The target is the toxin Doc, with this sequence: MPIGRRHYRVTLADAVYANSVCVEEFGGHHGAHDVSTLLGALGRPYHGYHKRIWTKGAALLHGIATAHGFADGNKRTSLLMLFLLYERSHYWLQTRETDRWDDVVVNVVTGEMTQAQLEQFLKERTLRLD

The starting design is an 83-residue minibinder: MTRDEALAALDEMVRTRSDDAERLYEIAKALASYPVSGADIDAFVRALLNVESPRDRFRIILGLNPRNRFQLYLHLAGGGRLR

In silico complex, binder last:
């Protein structure tokens, strides 16, 4: 019986911190350029019919990666925020040895991976920890 | 446990393919006190993947400080190609 598990609500502070780690590790300029657009991307997973963790995760990944709310590191930040959403919601997102998450994010941004395909990709890797 | 002791223990766990979740958790906590390199995080990821229990993996990850956790996620995702 799926007891009413609350999904973590990601925050702007989370995203800014995640982006700062990305920039420190891989270079680029710190900072959010467009806070309004970023807040929209961060809020999208919690509107409408995104009931499952993998549908929220897909919306979050796509939203951050495409919003260009940060100067640099938008794609990497989207991945960190996806893992954070899962971790804080008590889910484990299994990374398989053959997975190329960098290619996944690029394909989402270009449209080569559809929203439905991304949701299925995440669903297959979703473990509920409780 | 010193930084050098923690890193040596981590290398041993990788080499022996240890699944000792409690030991890896203690290493994660010890590393929280000092800066770690990308190579050290990569070794940590390799050690973490030998621990099969998702609950144990999750607990071990929470032993890391927030910066090391985000760096671990980048290594799990293979994120060197992204901008």
């Amino acid at each position: 019986m799926p007891i009413g598990r609350r999904h973590y609500r990601v925050t702007l502070a989370d995203a800014v911190y995640a982006n700062s780690v990305c920039v420190e590790e891989f270079g680029g300029h710190h900072g959010a350029h467009d806070v309004s657009t970023l807040l929209g991307a961060l809020g999208r997973p919690y509107h409408g019919y995104h009931k499952r963790i993998w549908t929220k995760g897909a919306a979050l990944l796509h939203g951050i990666a495409t919003a260009h709310g940060f100067a640099d590191g938008n794609k990497r930040t989207s991945l960190l925020m996806l893992f954070l959403l899962y971790e804080r919601s008590h889910y484990w997102l299994q990374t398989r040895e053959t997975d190329r998450w960098d290619d996944v994010v690029v394909n989402v941004v270009t449209g080569e991976m559809t929203q439905a395909q991304l949701e299925q990709f995440l669903k297959e890797r979703t473990l509920r920890l409780d | 446990m010193t930084r050098d002791e923690a890193l040596a223990a981590l290398d041993e766990m990788v080499r022996t393919r240890s699944d000792d979740a409690e030991r890896l958790y203690e290493i994660a906590k010890a590393l929280a006190s000092y800066p770690v390199s990308g190579a050290d995080i990569d070794a940590f990821v390799r050690a973490l993947l030998n621990v099969e229990s998702p609950r144990d993996r999750f607990r071990i990850i929470l032993g890391l400080n927030p910066r090391n956790r985000f760096q671990l996620y980048l290594h799990l995702a293979g994120g060197g190609r992204l901008r």

Nothing here is measured in the laboratory; every structure and every effect on binding is a computational prediction.

Problem: The first round tries Arg83Pro at the tip of the binder's tail, where the arginine forms a backbone hydrogen bond with the target's Lys75. Tell me, does the change compromise predicted binding?

Solution: No, predicted binding is about the same, and the starting design remains the parent. Proline finds no lasting contact, and binder Gly80 loses its backbone bond to target Arg76. Both bonds appear dispensable here.

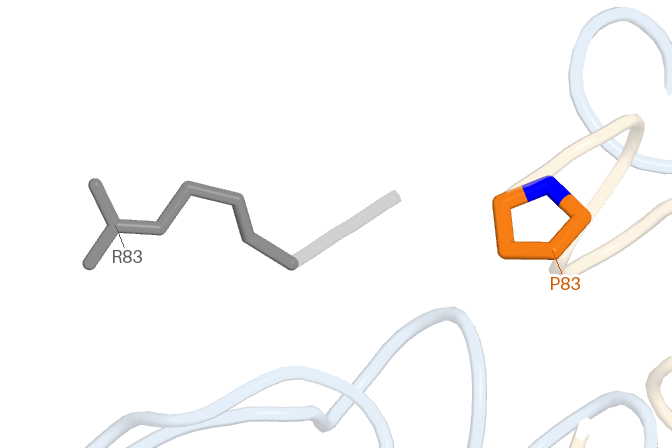
Arg83Pro, with the old binder overlaid on the new pose, the old side chain gray and the new orange; target residues, blue elsewhere, are too distant to draw. Throughout, dashed lines are the polar contacts of just the one model drawn; a bond that most other predictions lack is treated as absent in the text.

Problem: In the same tail, Arg81 forms a salt bridge with the target's Asp102 but sits near its positively charged Arg100. A quick check on Arg81Met: predicted gain, loss, or wash?

Solution: A predicted wash, so the parent stays. Methionine makes no steady contact, and binder Gly80 and Leu82 lose their backbone bonds to target Arg76. Relief from repulsion may offset the lost attractions.

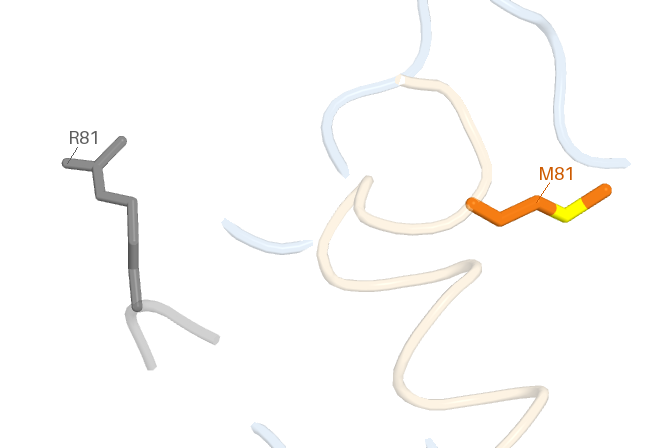
Arg81Met, with the old binder overlaid on the new pose and no target residue near enough to show.

Problem: Phe70, in binder helix 5, nestles among the target's Tyr17, Ala18, Val21, Leu80 and Leu84. Is Phe70Val expected to bind worse than the parent?

Solution: Yes, it is predicted to be worse and is dropped. The variant cannot be placed confidently on the target. Valine is hydrophobic too, but probably too short to fill the space the ring occupies.

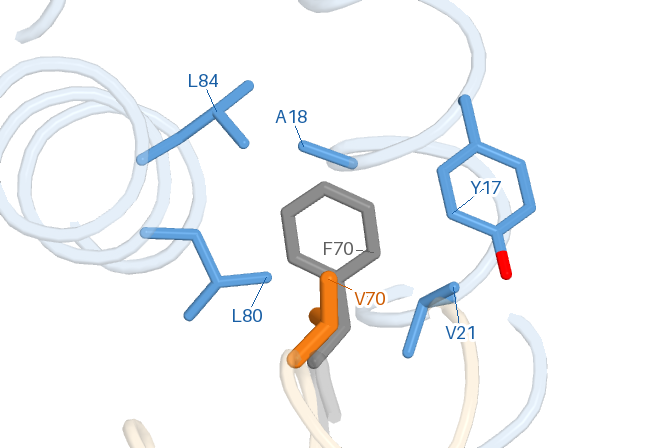
Phe70Val with target Tyr17, Ala18, Val21, Leu80 and Leu84.

Problem: Leu76, also in binder helix 5, only grazes the target's Trp92 and Thr95. Excuse the basic question, but what does Leu76Ala do to predicted affinity?

Solution: It leaves predicted affinity essentially alone, and leucine is retained. Alanine brushes target Thr95 and Trp101. With so little packing to begin with, trimming this side chain presumably costs little.

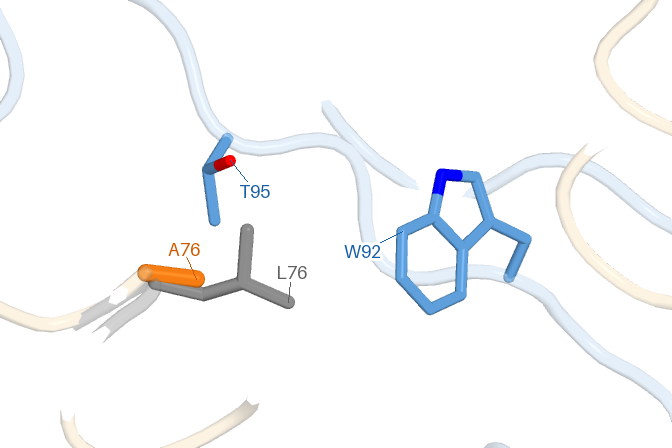
Leu76Ala beside target Trp92 and Thr95.

Problem: Pro54, in binder helix 4, rests against Leu127 on a target strand. What is the net effect of Pro54Ala on modelled binding?

Solution: The prediction shows no real net effect, so the parent stands. Alanine gives up the Leu127 contact and just reaches target Gln94, which suggests that this parent depends little on the proline's packing.

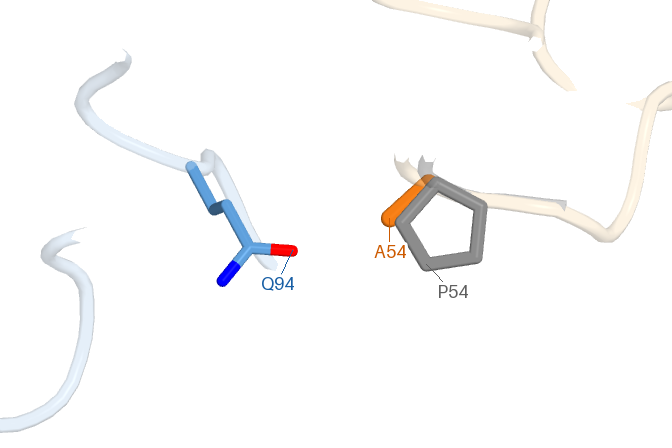
Pro54Ala near target Gln94, with the old binder overlaid on the new pose.

Problem: Arg57, in binder helix 4, has no consistent partner on the target. True or false: Arg57Gln weakens predicted binding.

Solution: False, predicted binding strengthens, and this variant becomes the parent. Gln57 hydrogen-bonds to target Trp92, and binder Tyr73 gains packing against target Glu87, although Gly80 in the tail loses its bond to target Arg76. The shorter, neutral amide seems to suit this strand better than a long, charged side chain.

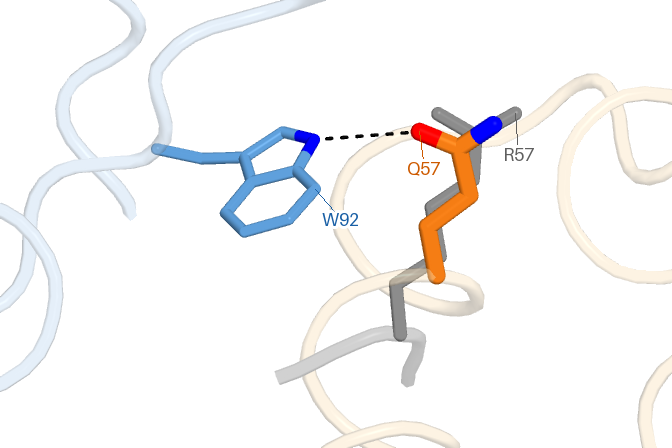
Arg57Gln beside target Trp92.

Problem: Arg55, in the same helix, lightly touches Leu129 and Asp130 at the end of the target chain. Tell me, does Arg55Pro compromise modelled binding?

Solution: Yes, modelled binding suffers, and arginine stays. Proline holds no target contact, and binder Tyr73 loses its packing against target Trp92. Proline restricts the backbone and lacks an amide hydrogen, so it may disturb how the helix sits.

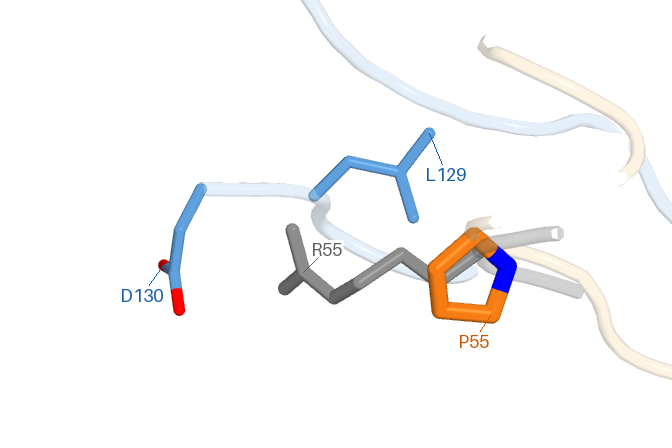
Arg55Pro with target Leu129 and Asp130.

Problem: This round combines Pro54Ser, Tyr73Glu and Ala77Ser. In the parent, Pro54 leans on target Leu127. In helix 5, Tyr73 packs against target Phe83, Glu87 and Trp92 and hydrogen-bonds to Glu87, while Ala77 meets target Leu79, Phe83 and Trp101. A quick check: gain, loss, or wash?

Solution: A large predicted loss, with no reliable bound arrangement, and none of the changes is kept. Glutamate is a plausible culprit, since it removes a ring and brings negative charge toward target Glu87. The serines also add polarity at hydrophobic contacts, however, so the blame cannot be assigned.

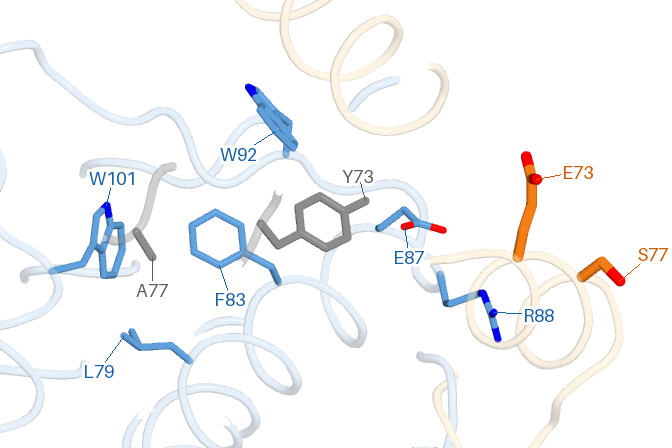
Tyr73Glu and Ala77Ser laid onto the parent's pose, with target Leu79, Phe83, Glu87, Arg88, Trp92 and Trp101.

Problem: In the current parent, Leu76 of helix 5 lies against target Trp92. Is Leu76Tyr expected to bind worse?

Solution: No, it is predicted to bind better and becomes the parent. Tyrosine packs against target Phe83, Trp92 and Thr95 and hydrogen-bonds to the Thr95 backbone. Binder Pro54 gains contact with target Gln94, while binder Gln57 loses its bond to Trp92. The ring's reach and its hydroxyl probably outweigh that loss.

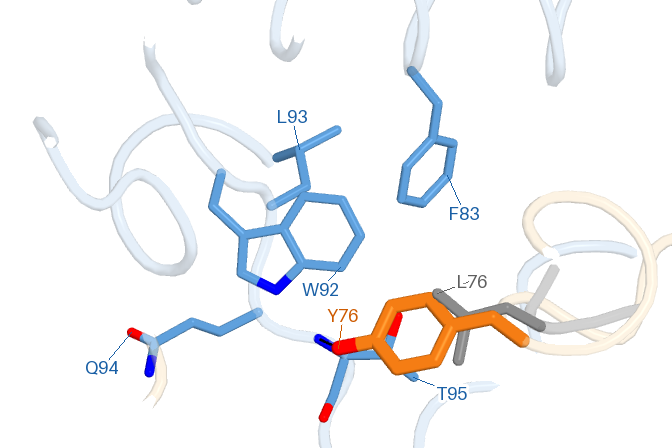
Leu76Tyr among target Phe83, Trp92, Leu93, Gln94 and Thr95.

Problem: Binder Pro54 now touches both Gln94 and Leu127 of the target. Forgive a familiar question, but what does Pro54Ala do to predicted affinity in this parent?

Solution: It sharply reduces predicted affinity and is rejected. No convincing bound structure emerges. The same change is neutral in round five, so its effect evidently depends on the surroundings; perhaps the arrangement adopted with binder Tyr76 relies more on the proline.

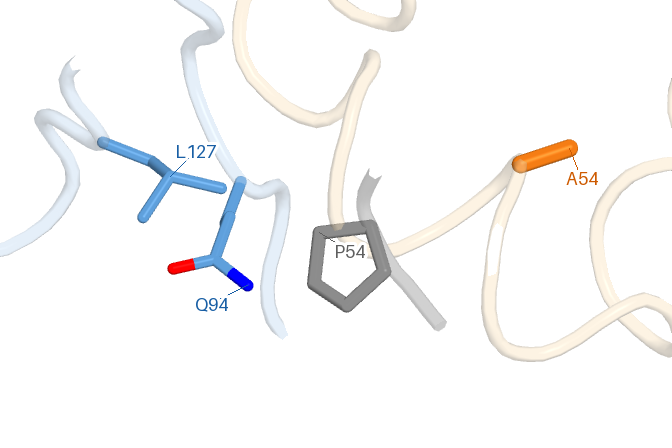
Pro54Ala laid onto the parent's pose, with target Gln94 and Leu127.

Problem: Gly79, in the loop after binder helix 5, hydrogen-bonds through its backbone to target Arg76. What is the net effect of Gly79Asp on computed binding?

Solution: A large net loss in computed binding, so glycine remains. The backbone bond disappears, and aspartate sits near the target's like-charged Asp102. New contacts elsewhere, including a salt bridge from binder Arg81 to target Asp103, do not compensate. Repulsion may contribute, as may the loss of glycine's backbone freedom.

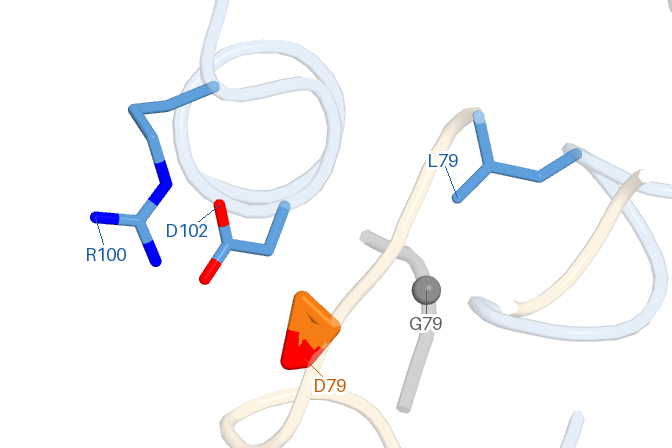
Gly79Asp with target Leu79, Arg100 and Asp102.

Problem: Gln71, in binder helix 5, hydrogen-bonds to Glu25 on a target helix. True or false: Gln71Arg makes for a weaker binder in the prediction.

Solution: False, it is predicted to be stronger and is carried forward. Arginine lies along Glu25 and forms a salt bridge with it, though binder Ala77 loses touch with target Leu79. A positive charge likely complements this acidic spot better than a neutral amide does.

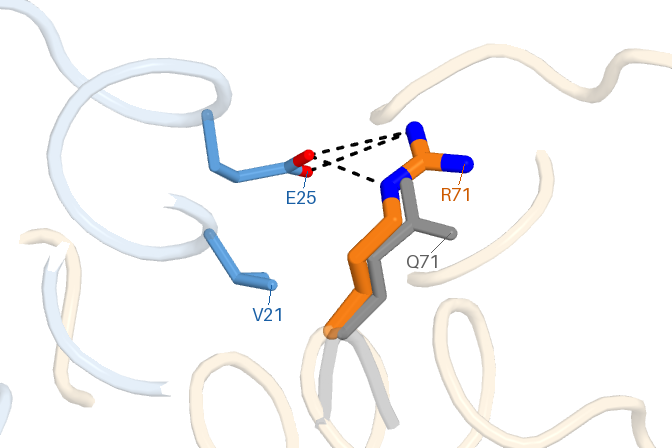
Gln71Arg beside target Val21 and Glu25.

Problem: Now take Phe70Trp, Leu74Lys and Arg83Gly together. Binder Phe70 still sits among target Tyr17, Ala18, Val21, Leu80 and Leu84, and its helix neighbour Leu74 touches target Cys22, Phe26, Arg76 and Leu80. The tail's Arg83 has a salt bridge to target Asp72 and backbone bonds to target Lys75 and Arg76. Does the trio compromise predicted binding?

Solution: Yes, predicted binding is severely compromised, and the parent is unchanged. The variant's placement is uncertain. Tryptophan may crowd its site, lysine brings charge into a largely hydrophobic patch beside target Arg76, and glycine cannot form the salt bridge. This round cannot separate those effects.

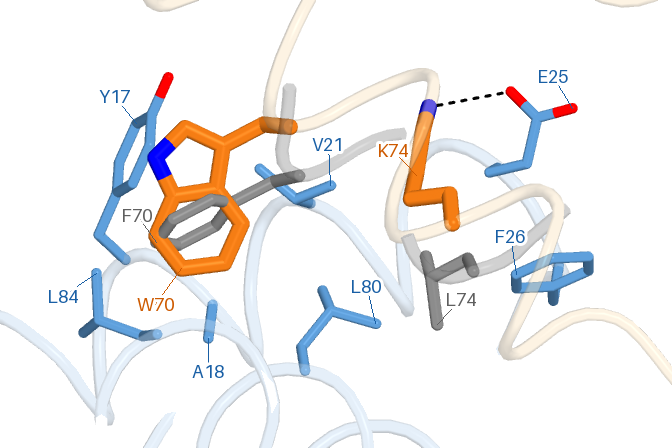
Phe70Trp and Leu74Lys with target Tyr17, Ala18, Val21, Glu25, Phe26, Leu80 and Leu84.

Problem: Consider Pro54Ala, Tyr76Leu and Ala77Val together. Binder Pro54 contacts target Gln94 and Leu127; Tyr76 covers target Phe83, Trp92 and Thr95 and bonds to the Thr95 backbone; Ala77 meets target Phe83 and Trp101. Another quick check: gain, loss, or wash?

Solution: A predicted gain, and all three enter the parent. Val77 packs against target Leu79, Phe83 and Trp101 and makes a backbone-to-backbone bond with target Asp102. Leu76 keeps contact with Phe83 and Thr95, and Ala54 with Leu127. Binder Gln57 and the backbone of binder Glu52 now bond to target Gln94, and Gln57 also packs against Trp92.

Valine may fill its hydrophobic site more fully, but no variant isolates it. Pro54Ala is again tolerated alongside Leu76, consistent with the idea that its earlier cost depends on Tyr76.

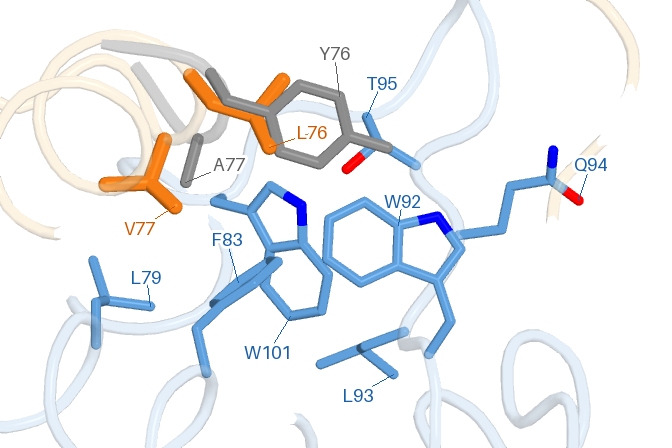
Tyr76Leu and Ala77Val with target Leu79, Phe83, Trp92, Leu93, Gln94, Thr95 and Trp101.

Problem: Leu82, in the binder's tail, tucks against target Lys75, Arg76, Asp102 and Val105, and its backbone bonds to Arg76. Is Leu82Ala expected to bind worse than the parent?

Solution: Yes, far worse in the prediction, so leucine stays. Alanine retains only the Asp102 contact, and binder Glu52 and Gln57 lose their bonds to target Gln94. Leucine's bulk probably anchors the tail and helps seat the rest of the binder.

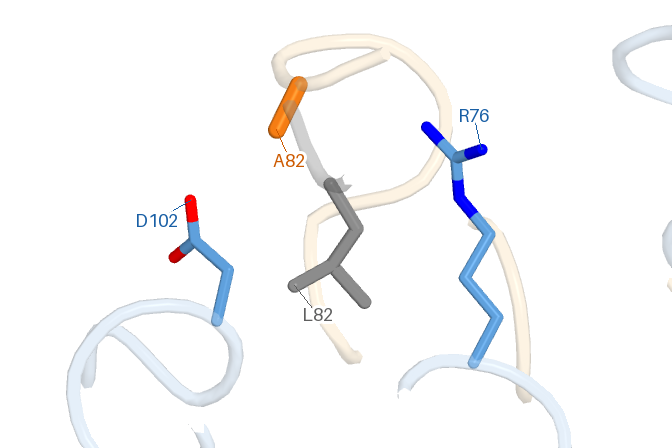
Leu82Ala near target Arg76 and Asp102, with the old binder overlaid on the new pose.

Problem: Gly79 in the binder's loop still bonds through its backbone to target Arg76. Pardon the repetition, but what does Gly79Asp do to this parent's predicted affinity?

Solution: It greatly reduces predicted affinity and is discarded. Aspartate merely skims target Phe26 and Arg76, and the backbone bond is gone. Binder His75 leaves Phe26, and the bonds to target Gln94 are lost. No like-charge contact appears this time, so a disturbed loop explains both Gly79Asp results better than repulsion alone.

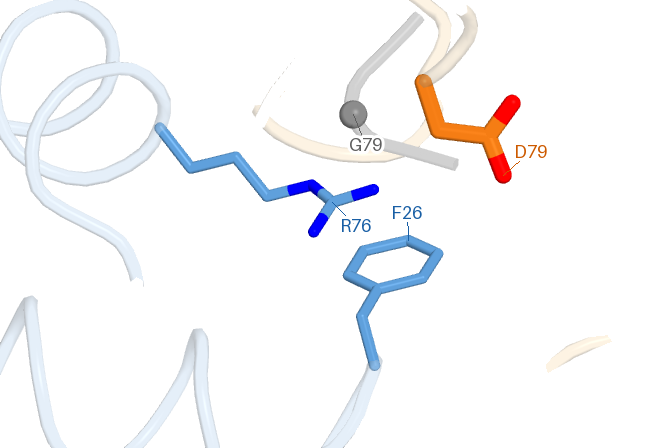
Gly79Asp beside target Phe26 and Arg76.

The best design comes from round fourteen and is predicted to bind far better than the start. It carries Pro54Ala, Arg57Gln, Gln71Arg and Ala77Val, with position 76 back at leucine: MTRDEALAALDEMVRTRSDDAERLYEIAKALASYPVSGADIDAFVRALLNVESARDQFRIILGLNPRNRFRLYLHLVGGGRLR

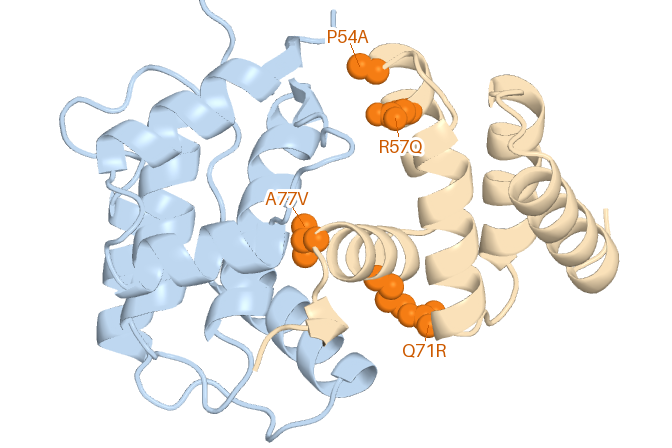
The whole final complex, with the target pale blue, the binder pale orange and side chains that differ from the start as orange spheres.

So what does Doc want from a binder? The predictions favor a hydrophobic face on binder helix 5: phenylalanine at 70 against target Tyr17, Val21 and Leu84, tyrosine at 73 against target Phe83 and Glu87, leucine at 74 by target Phe26, and a compact nonpolar residue such as valine at 77 by target Trp101. Around that face, binder arginines 67, 69 and 71 pair with target Glu24, Glu87 and Glu25, respectively, though only position 71 is tested directly.

Along the target's strands, the predictions favor glutamine at binder position 57, within reach of target Trp92 and Gln94, while binder positions 54 and 76 are best chosen together. In the tail they favor keeping Gly79 and Leu82, whereas Arg81 and Arg83 are replaceable, at least in the starting design. They disfavor shrinking binder Phe70 or Leu82, proline at 55 and aspartate at 79. Charged residues at 73 and 74 also look risky, although that evidence comes only from combined changes.